# Minibinder substitutions against a Single Cache domain-containing protein

The target is a Single Cache domain-containing protein: MNGKALFTNILLLGGLFCSASSAFSQSSPPTSEVAKQTEALVDKAAALIDSKGQEAFSAFRVKGSEWFHGDTYLFVYDLKANVLLNPAFPAREGTNVSGQKDTNGKLLHDVMIQTAETKGSGWVDYMFLRPGQTEPSHKWTYVKAVKINGTPGLVGSGFYSE

Starting minibinder: SDEENRKRIYRLLRELLKELEELVEKYQKTEGKEREKVEEEIEQVVEQIKEGMYFGKKLGDVSEFERQLKKLLKRVQ

Predicted structure:
């Protein structure tokens, strides 16, 4: 992305306020055991998807397993933003989430896809419904690029900071 | 597209409400451990309906689905 179109429209002095290109500048969650466990879970899931493709999905749906318990679940998108797997929110499976915003206006799913495409993996934070709840909470999600029977996609999982 | 997503979610909500109605009828005809298992199935389907309505609200009106859910839940109190 060339920053000219973004930089000049922010206007404020003080160095063009990083508004440019920084649309994908992302922080990571504070170092913690849950953050490490989340990365490990996603890495393990990505390896399984890369080796088994969609056959891996059945394991990820097993409630009570390492993949799906409490607030922990995996999700999978293709790079066109189609939801291929979400055992915690099955109504989303088969929908396209491109352009959808969280309650703060963040394009959470598009940011995840760009992270996977440009960096291979990374953290994204956003507001999202907690399993079994009716209001969104702040969530940190780790996403990683995968091949699903040869087709590019991503797998992710996260934890709620509150 | 939002229109395709809405149609998909609405179809799912209609199917889940039909399943819930069947479970409510079964609940009214069972007792003991059998009723407890039906209650667990009802809870699972209700959770799925609420989740579908949450995402569906972003795409269109879901008030009719909410009304039907409330009506069915009164029958299991």
């Amino acid at each position: 992305m060339n920053g000219k179109a973004l930089f000049t429209n922010i206007l404020l002095l003080g160095g063009l306020f990083c508004s440019a290109s920084s649309a994908f500048s992302q922080s990571s969650p504070p170092t913690s055991e849950v953050a490490k466990q989340t990365e490990a879970l996603v890495d393990k899931a990505a390896a399984l998807i890369d080796s088994k493709g969609q056959e891996a999905f059945s394991a990820f749906r097993v409630k009570g397993s390492e993949w799906f318990h409490g607030d922990t679940y995996l999700f999978v998108y293709d790079l066109k933003a189609n939801v291929l797997l979400n055992p915690a929110f099955p109504a989303r499976e088969g929908t396209n989430v491109s352009g959808q915003k969280d309650t703060n206006g963040k394009l959470l799913h598009d940011v995840m896809i760009q992270t996977a495409e440009t960096k291979g993996s990374g953290w994204v934070d956003y507001m999202f419904l907690r399993p079994g709840q009716t209001e969104p909470s702040h969530k940190w999600t780790y996403v990683k690029a995968v091949k699903i029977n040869g087709t590019p996609g991503l797998v992710g999982s996260g934890f709620y900071s509150e | 597209s939002d229109e395709e997503n809405r149609k998909r979610i609405y179809r799912l909500l209609r199917e889940l409400l039909k399943e819930l109605e069947e479970l409510v009828e079964k609940y009214q005809k069972t007792e003991g451990k059998e009723r407890e298992k039906v209650e667990e199935e009802i809870e699972q389907v209700v959770e799925q309906i609420k989740e579908g309505m949450y995402f569906g609200k972003k795409l269109g009106d879901v008030s009719e689905f909410e009304r039907q859910l409330k009506k069915l839940l009164k029958r299991v109190q």

However plausible they look, all structures and binding effects here are computed, not measured.

## Positions on the binder's helices

Round 1 combines p.Arg8Asn in helix 1 with p.Tyr54Ile and p.Phe55Val in helix 2. The parent, meaning the best design so far, is the starting sequence, which cannot be placed reliably on the target. Which binds more strongly?

Result: The parent is predicted to bind more strongly. The variant's placement is also uncertain, and no single substitution can be blamed.

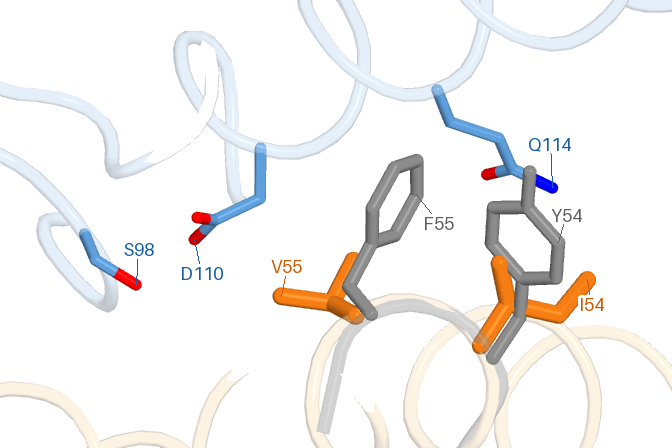
Substitutions p.Phe55Val and p.Tyr54Ile, with the parent overlaid on the variant's pose, old side chains gray, new ones orange, and target Ser98, Asp110 and Gln114 blue. These views use one predicted model apiece and draw its polar contacts as dashes; the description keeps to bonds found in a majority of the models.

Round 2 removes a negative charge from helix 2. What is the expected outcome of p.Glu47Asn?

Result: Diminished binding is expected. Neither design has a dependable pose to explain why.

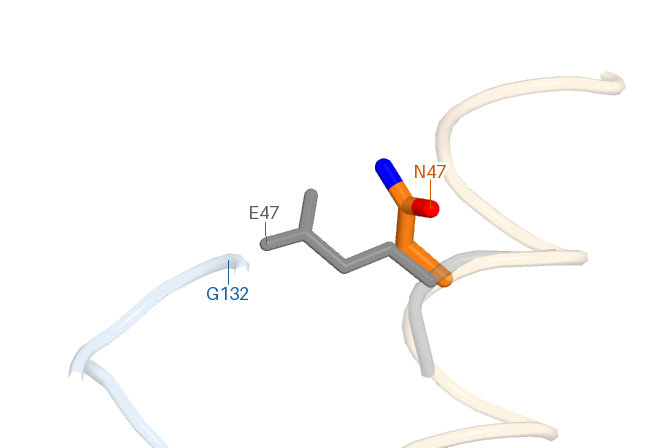
Substitution p.Glu47Asn with target Gly132.

Round 3, p.Tyr54Phe, takes the hydroxyl off a ring in helix 2. Is this a stronger binder, a weaker binder or no change?

Result: A weaker binder, as modelled. With the placement unresolved, the hydroxyl's role is unknown.

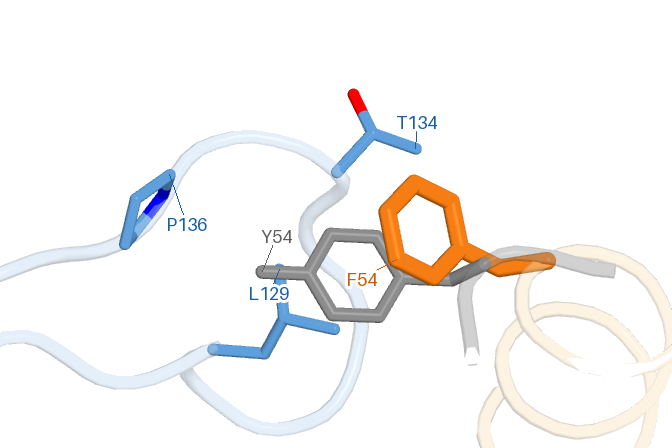
Substitution p.Tyr54Phe with target Leu129, Thr134 and Pro136.

Round 4, p.Phe55Thr, trades the neighboring ring for a small polar side chain. How does it rank against the parent?

Result: The parent leads in predicted binding. Aromatic bulk may matter here, though there are no trustworthy contacts to compare.

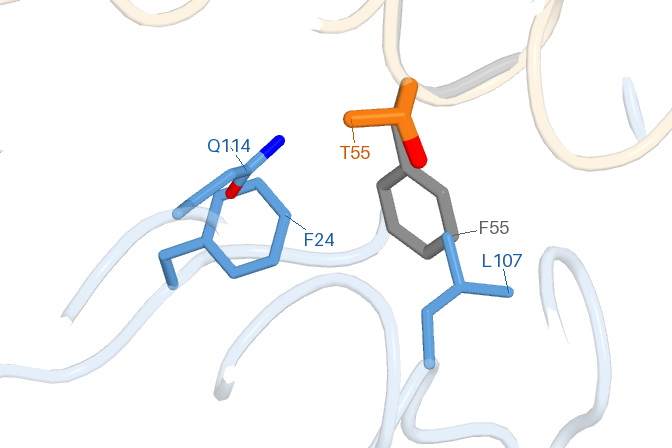
Substitution p.Phe55Thr, the parent overlaid on the variant's pose, with target Phe24, Leu107 and Gln114.

Round 5 replaces a branched side chain in helix 1 with a longer, flexible one. What is expected of p.Ile9Met?

Result: Computed binding diminishes. The pose remains too uncertain to supply a reason.

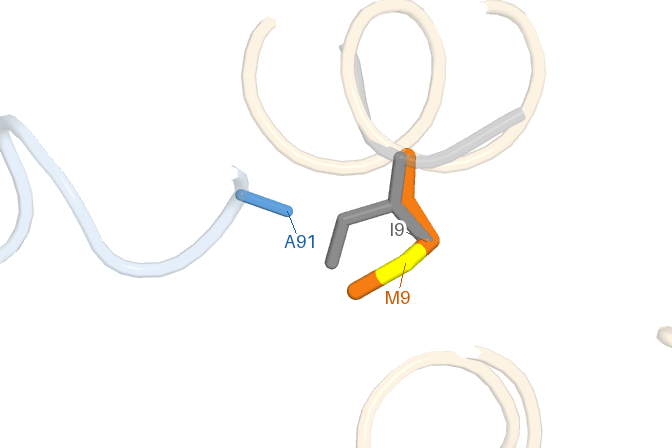
Substitution p.Ile9Met, the parent overlaid on the variant's pose, with target Ala91.

Round 6, p.Leu12Lys, puts a positive charge at a hydrophobic position in helix 1. Stronger, weaker or unchanged?

Result: A far stronger binder is predicted, and it becomes the parent. A definite pose emerges, with binder Lys12 against Pro90 and Ala91 in a helical stretch of the target. Lysine may suit this spot because its carbon chain can pack while its charged tip stays in water.

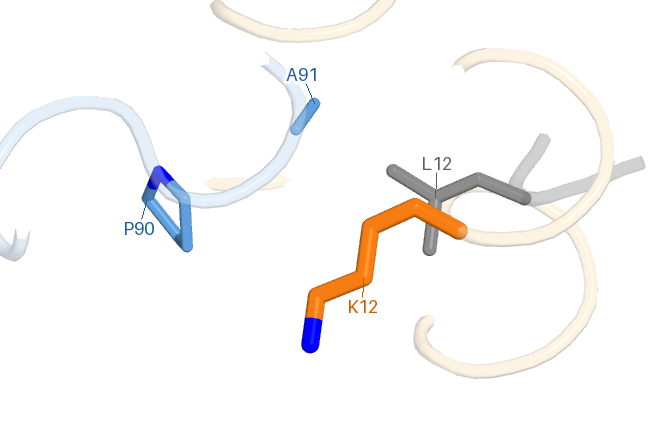
Substitution p.Leu12Lys with target Pro90 and Ala91.

## Along the target's loops

Round 7, p.Arg8Thr, shortens a helix 1 residue lying against target Gly94 and Thr95. Does variant or parent bind more strongly?

Result: The variant is modelled as stronger and is carried forward. Binder Thr8 keeps both contacts, while Lys12 shifts from target Pro90 to Glu93. A compact side chain may cover this loop with less loss of freedom than arginine.

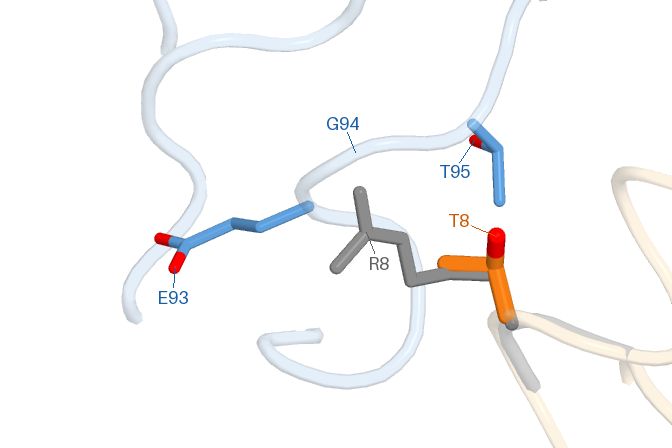
Substitution p.Arg8Thr with target Glu93, Gly94 and Thr95.

Round 8 removes the binder ring that rests on target Leu129. What is the expected effect of p.Tyr54Leu?

Result: Binding is expected to diminish. Binder Leu54 meets target Thr134 instead, and binder Phe55 loses target Phe128. A new salt bridge from binder Lys12 to target Glu93 apparently cannot make up for the lost hydrophobic packing.

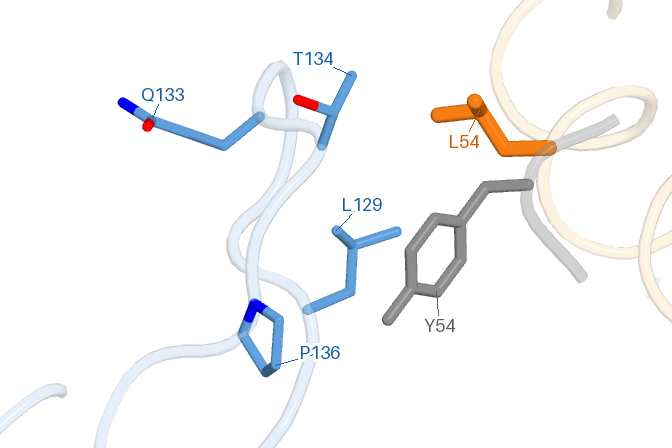
Substitution p.Tyr54Leu with target Leu129, Gln133, Thr134 and Pro136.

Round 9, p.Glu47Leu, replaces a residue that touches target Gly132 and hydrogen-bonds to its backbone. Is the binder stronger, weaker or the same?

Result: Weaker, by prediction. Binder Leu47 still touches Gly132, but its side chain cannot hydrogen-bond, which may explain the loss. Asparagine's earlier result suggests that polarity without reach is also insufficient.

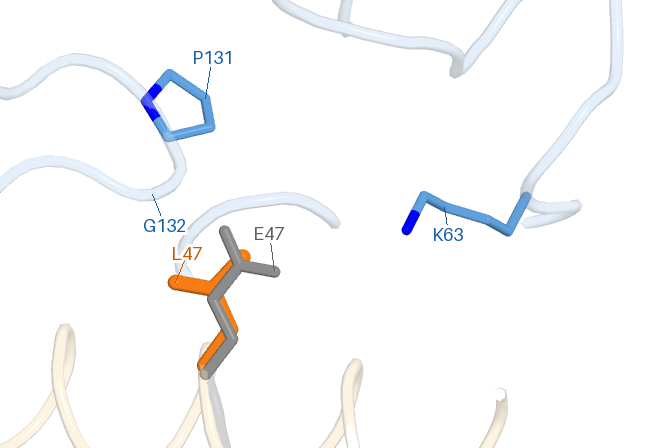
Substitution p.Glu47Leu with target Lys63, Pro131 and Gly132.

Round 10 is p.Gln48Asp. Binder Gln48 lies against target Pro90 and hydrogen-bonds to the backbone of Pro87. Which design ranks higher?

Result: The variant has stronger predicted binding and becomes the parent. Binder Asp48 keeps the Pro90 contact but loses the hydrogen bond, while binder Gln44 gains one to target Lys63. The benefit may therefore be indirect.

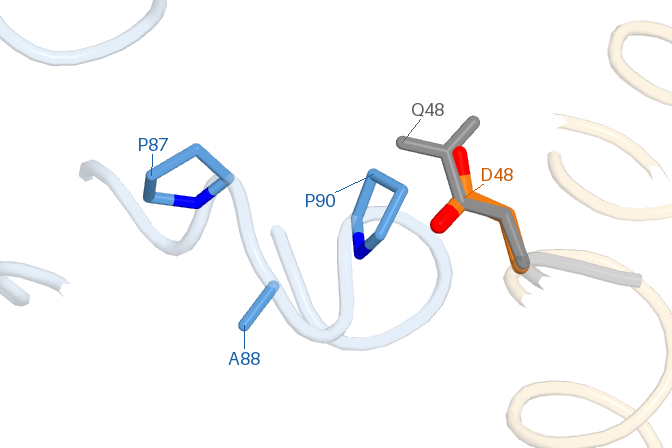
Substitution p.Gln48Asp with target Pro87, Ala88 and Pro90.

Round 11 brings a charge to a helix 1 position that touches target Thr95. What is expected of p.Ile9Arg?

Result: Predicted binding falls sharply, and the binder can no longer be placed reliably. Together with methionine's result, this suggests a preference for compact, branched hydrophobic packing.

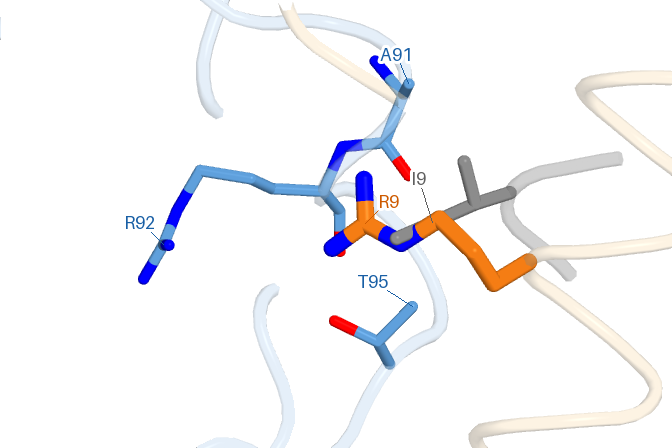
Substitution p.Ile9Arg with target Ala91, Arg92 and Thr95.

## Around target Phe89, Pro90 and Leu129

Round 12 combines p.Leu16Phe, p.Glu47Trp and p.Glu51Ser. In the parent, Leu16 has no lasting target contact, Glu47 touches target Gly132, and Glu51 lies against target Phe89 and Leu129 while hydrogen-bonding to the Gly132 backbone. Stronger, weaker or no change?

Result: A stronger binder, as computed, and all three substitutions are kept. On helix 1, Phe16 reaches target Pro90 and Ala91. On helix 2, Trp47 spreads over target Phe89, Leu129, Pro131 and Gly132 and hydrogen-bonds to the Ala88 backbone. Binder Ser51 touches target Phe89, while binder Gln44 loses its packing against target Lys63.

The rings plausibly suit this proline-rich, nonpolar surface, and serine may leave room for tryptophan, but their contributions cannot be separated.

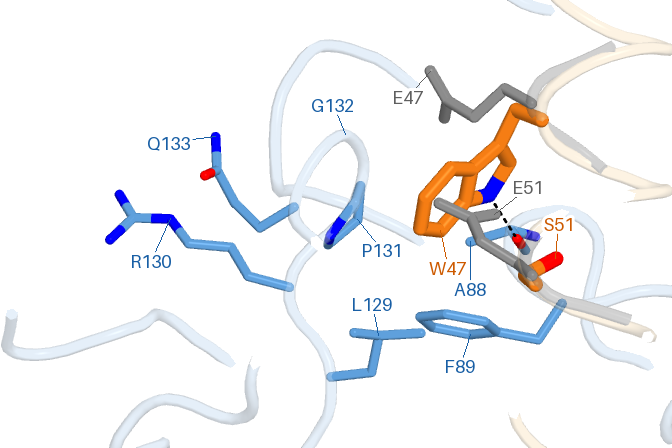
Substitutions p.Glu47Trp and p.Glu51Ser with target Ala88, Phe89 and Leu129 through Gln133.

Round 13 applies p.Tyr54Phe to the current parent, whose Tyr54 rests on target Leu129. Which binds more strongly?

Result: Neither; their predicted binding is about equal, and the parent stays. Binder Phe54 keeps target Leu129 and adds Pro136. The ring seems sufficient here, although the same substitution sets back the starting design.

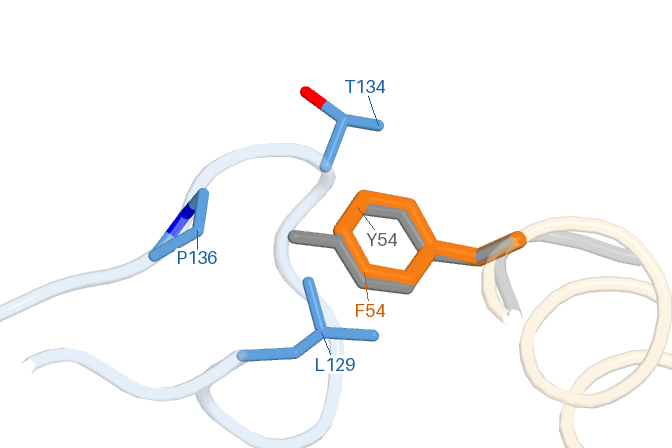
Substitution p.Tyr54Phe with target Leu129, Thr134 and Pro136.

Round 14 turns a charged binder residue touching target Pro90 into a hydrophobic one. What is the expected outcome of p.Asp48Leu?

Result: Greatly diminished binding is expected. Binder Leu48 still touches Pro90, but neighboring Trp47 loses target Leu129 and now touches target Ala88 without a hydrogen bond. Leucine may disturb how the tryptophan sits.

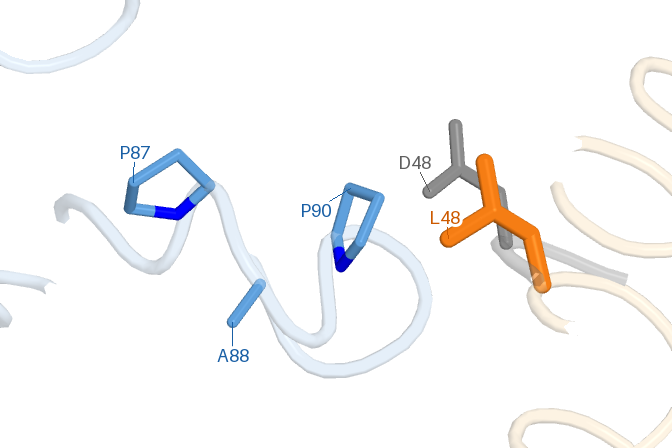
Substitution p.Asp48Leu with target Pro87, Ala88 and Pro90.

Round 15 joins p.Asn5Leu, p.Trp47Met and p.Gly52Ala. Binder Asn5 touches target Thr95 and hydrogen-bonds to the Asn96 backbone. Binder Trp47 bridges the target loops carrying Phe89 and Gly132, and binder Gly52 grazes target Ala91. Is the variant stronger, weaker or unchanged?

Result: Far weaker, as modelled. Leu5 keeps Thr95 but loses the hydrogen bond, Met47 only brushes Gly132, and Ala52 still grazes Ala91. Binder Thr8 and Ile9 lose target Gly94 and Thr95 respectively, though binder Lys12 gains a hydrogen bond to the target's Glu93 backbone. The lost bonds and ring packing probably matter, but no substitution is isolated.

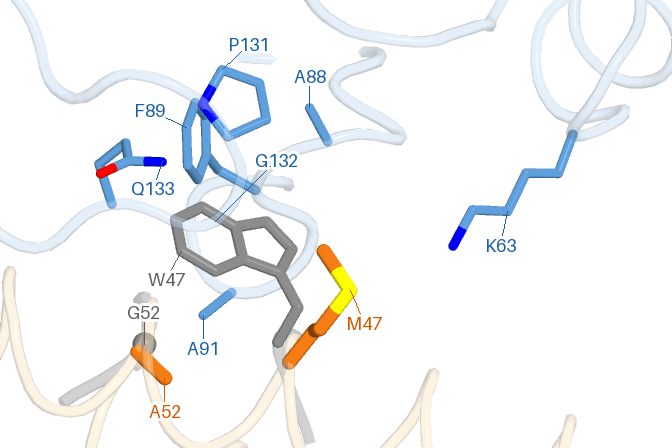
Substitutions p.Trp47Met and p.Gly52Ala with target residues including Ala88, Phe89, Ala91 and Gly132.

Round 16 combines p.Lys12Phe, p.Gln44Trp and p.Tyr54Ser. In the parent, Lys12 touches target Ala91 and Glu93, Gln44 hydrogen-bonds to target Lys63, and Tyr54 meets target Leu129. How do the designs rank?

Result: The parent is predicted to bind far more strongly. Binder Phe12 takes up target Pro90 and Ala91 while binder Phe16 loses both, suggesting that the rings compete. Binder Trp44 touches Lys63 without the hydrogen bond. Target Leu129 is hardly reached by binder Ser54 and also loses binder Trp47. Any of these changes could contribute.

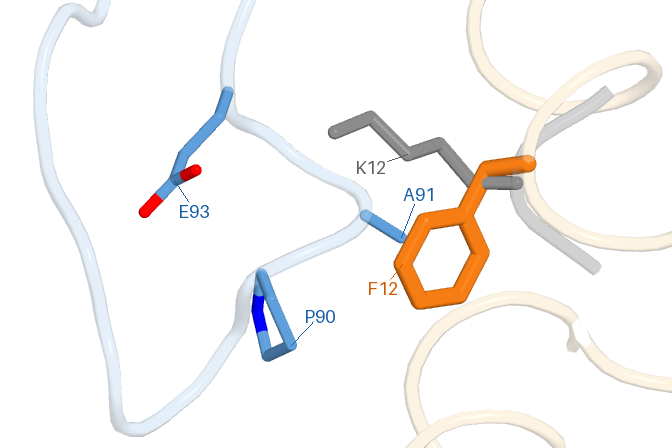
Substitution p.Lys12Phe with target Pro90, Ala91 and Glu93.

Round 17 replaces a binder ring nestled among target Phe89, Arg92, Phe128 and Leu129. What is expected of p.Phe55Arg?

Result: Computed binding diminishes. Binder Arg55 gives up that packing and sits near the positive charge of target Arg92, so lost hydrophobic contact and repulsion are both likely causes.

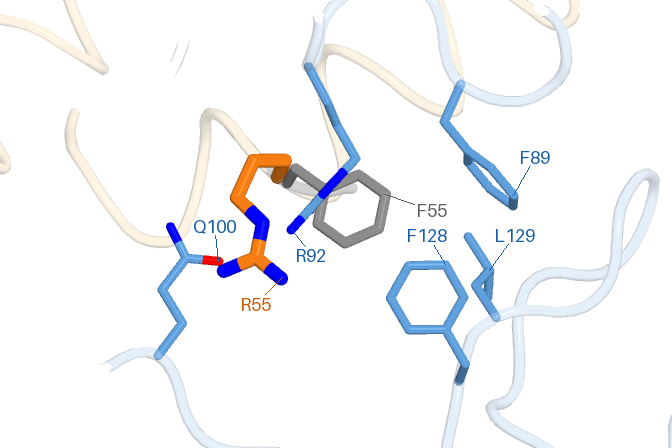
Substitution p.Phe55Arg with target Phe89, Arg92, Gln100, Phe128 and Leu129.

## The whole interface

The best design is the round 12 variant, with far stronger predicted binding than the start. It carries p.Arg8Thr, p.Leu12Lys, p.Leu16Phe, p.Glu47Trp, p.Gln48Asp and p.Glu51Ser.

Final sequence: SDEENRKTIYRKLREFLKELEELVEKYQKTEGKEREKVEEEIEQVVWDIKSGMYFGKKLGDVSEFERQLKKLLKRVQ

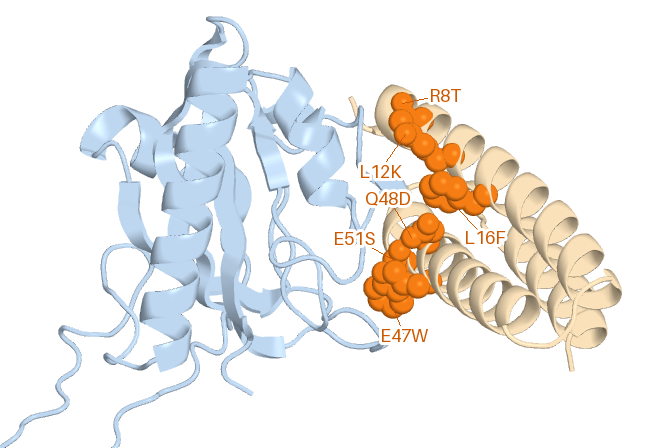
The final complex, with the target pale blue, the binder pale orange and side chains that differ from the start as orange spheres.

On binder helix 1, which follows target Pro90 through Asn96, the predictions favor lysine at 12, compact threonine at 8 and branched isoleucine at 9. A hydrogen-bonding Asn5 and an aromatic Phe16 also fit, though their support comes only from combined substitutions.

On helix 2, they favor rings against the target's Phe89 and Leu129 patch: phenylalanine at 55, tyrosine at 54 (or phenylalanine in the final setting), and tryptophan at 47 beside a small Ser51, a pair tested only within a group. Aspartate is preferred at 48, and Gln44 supplies a hydrogen bond to target Lys63.

The predictions argue against arginine at binder positions 9 and 55, leucine at 12, 47 and 48, and removing the ring from 54 or 55.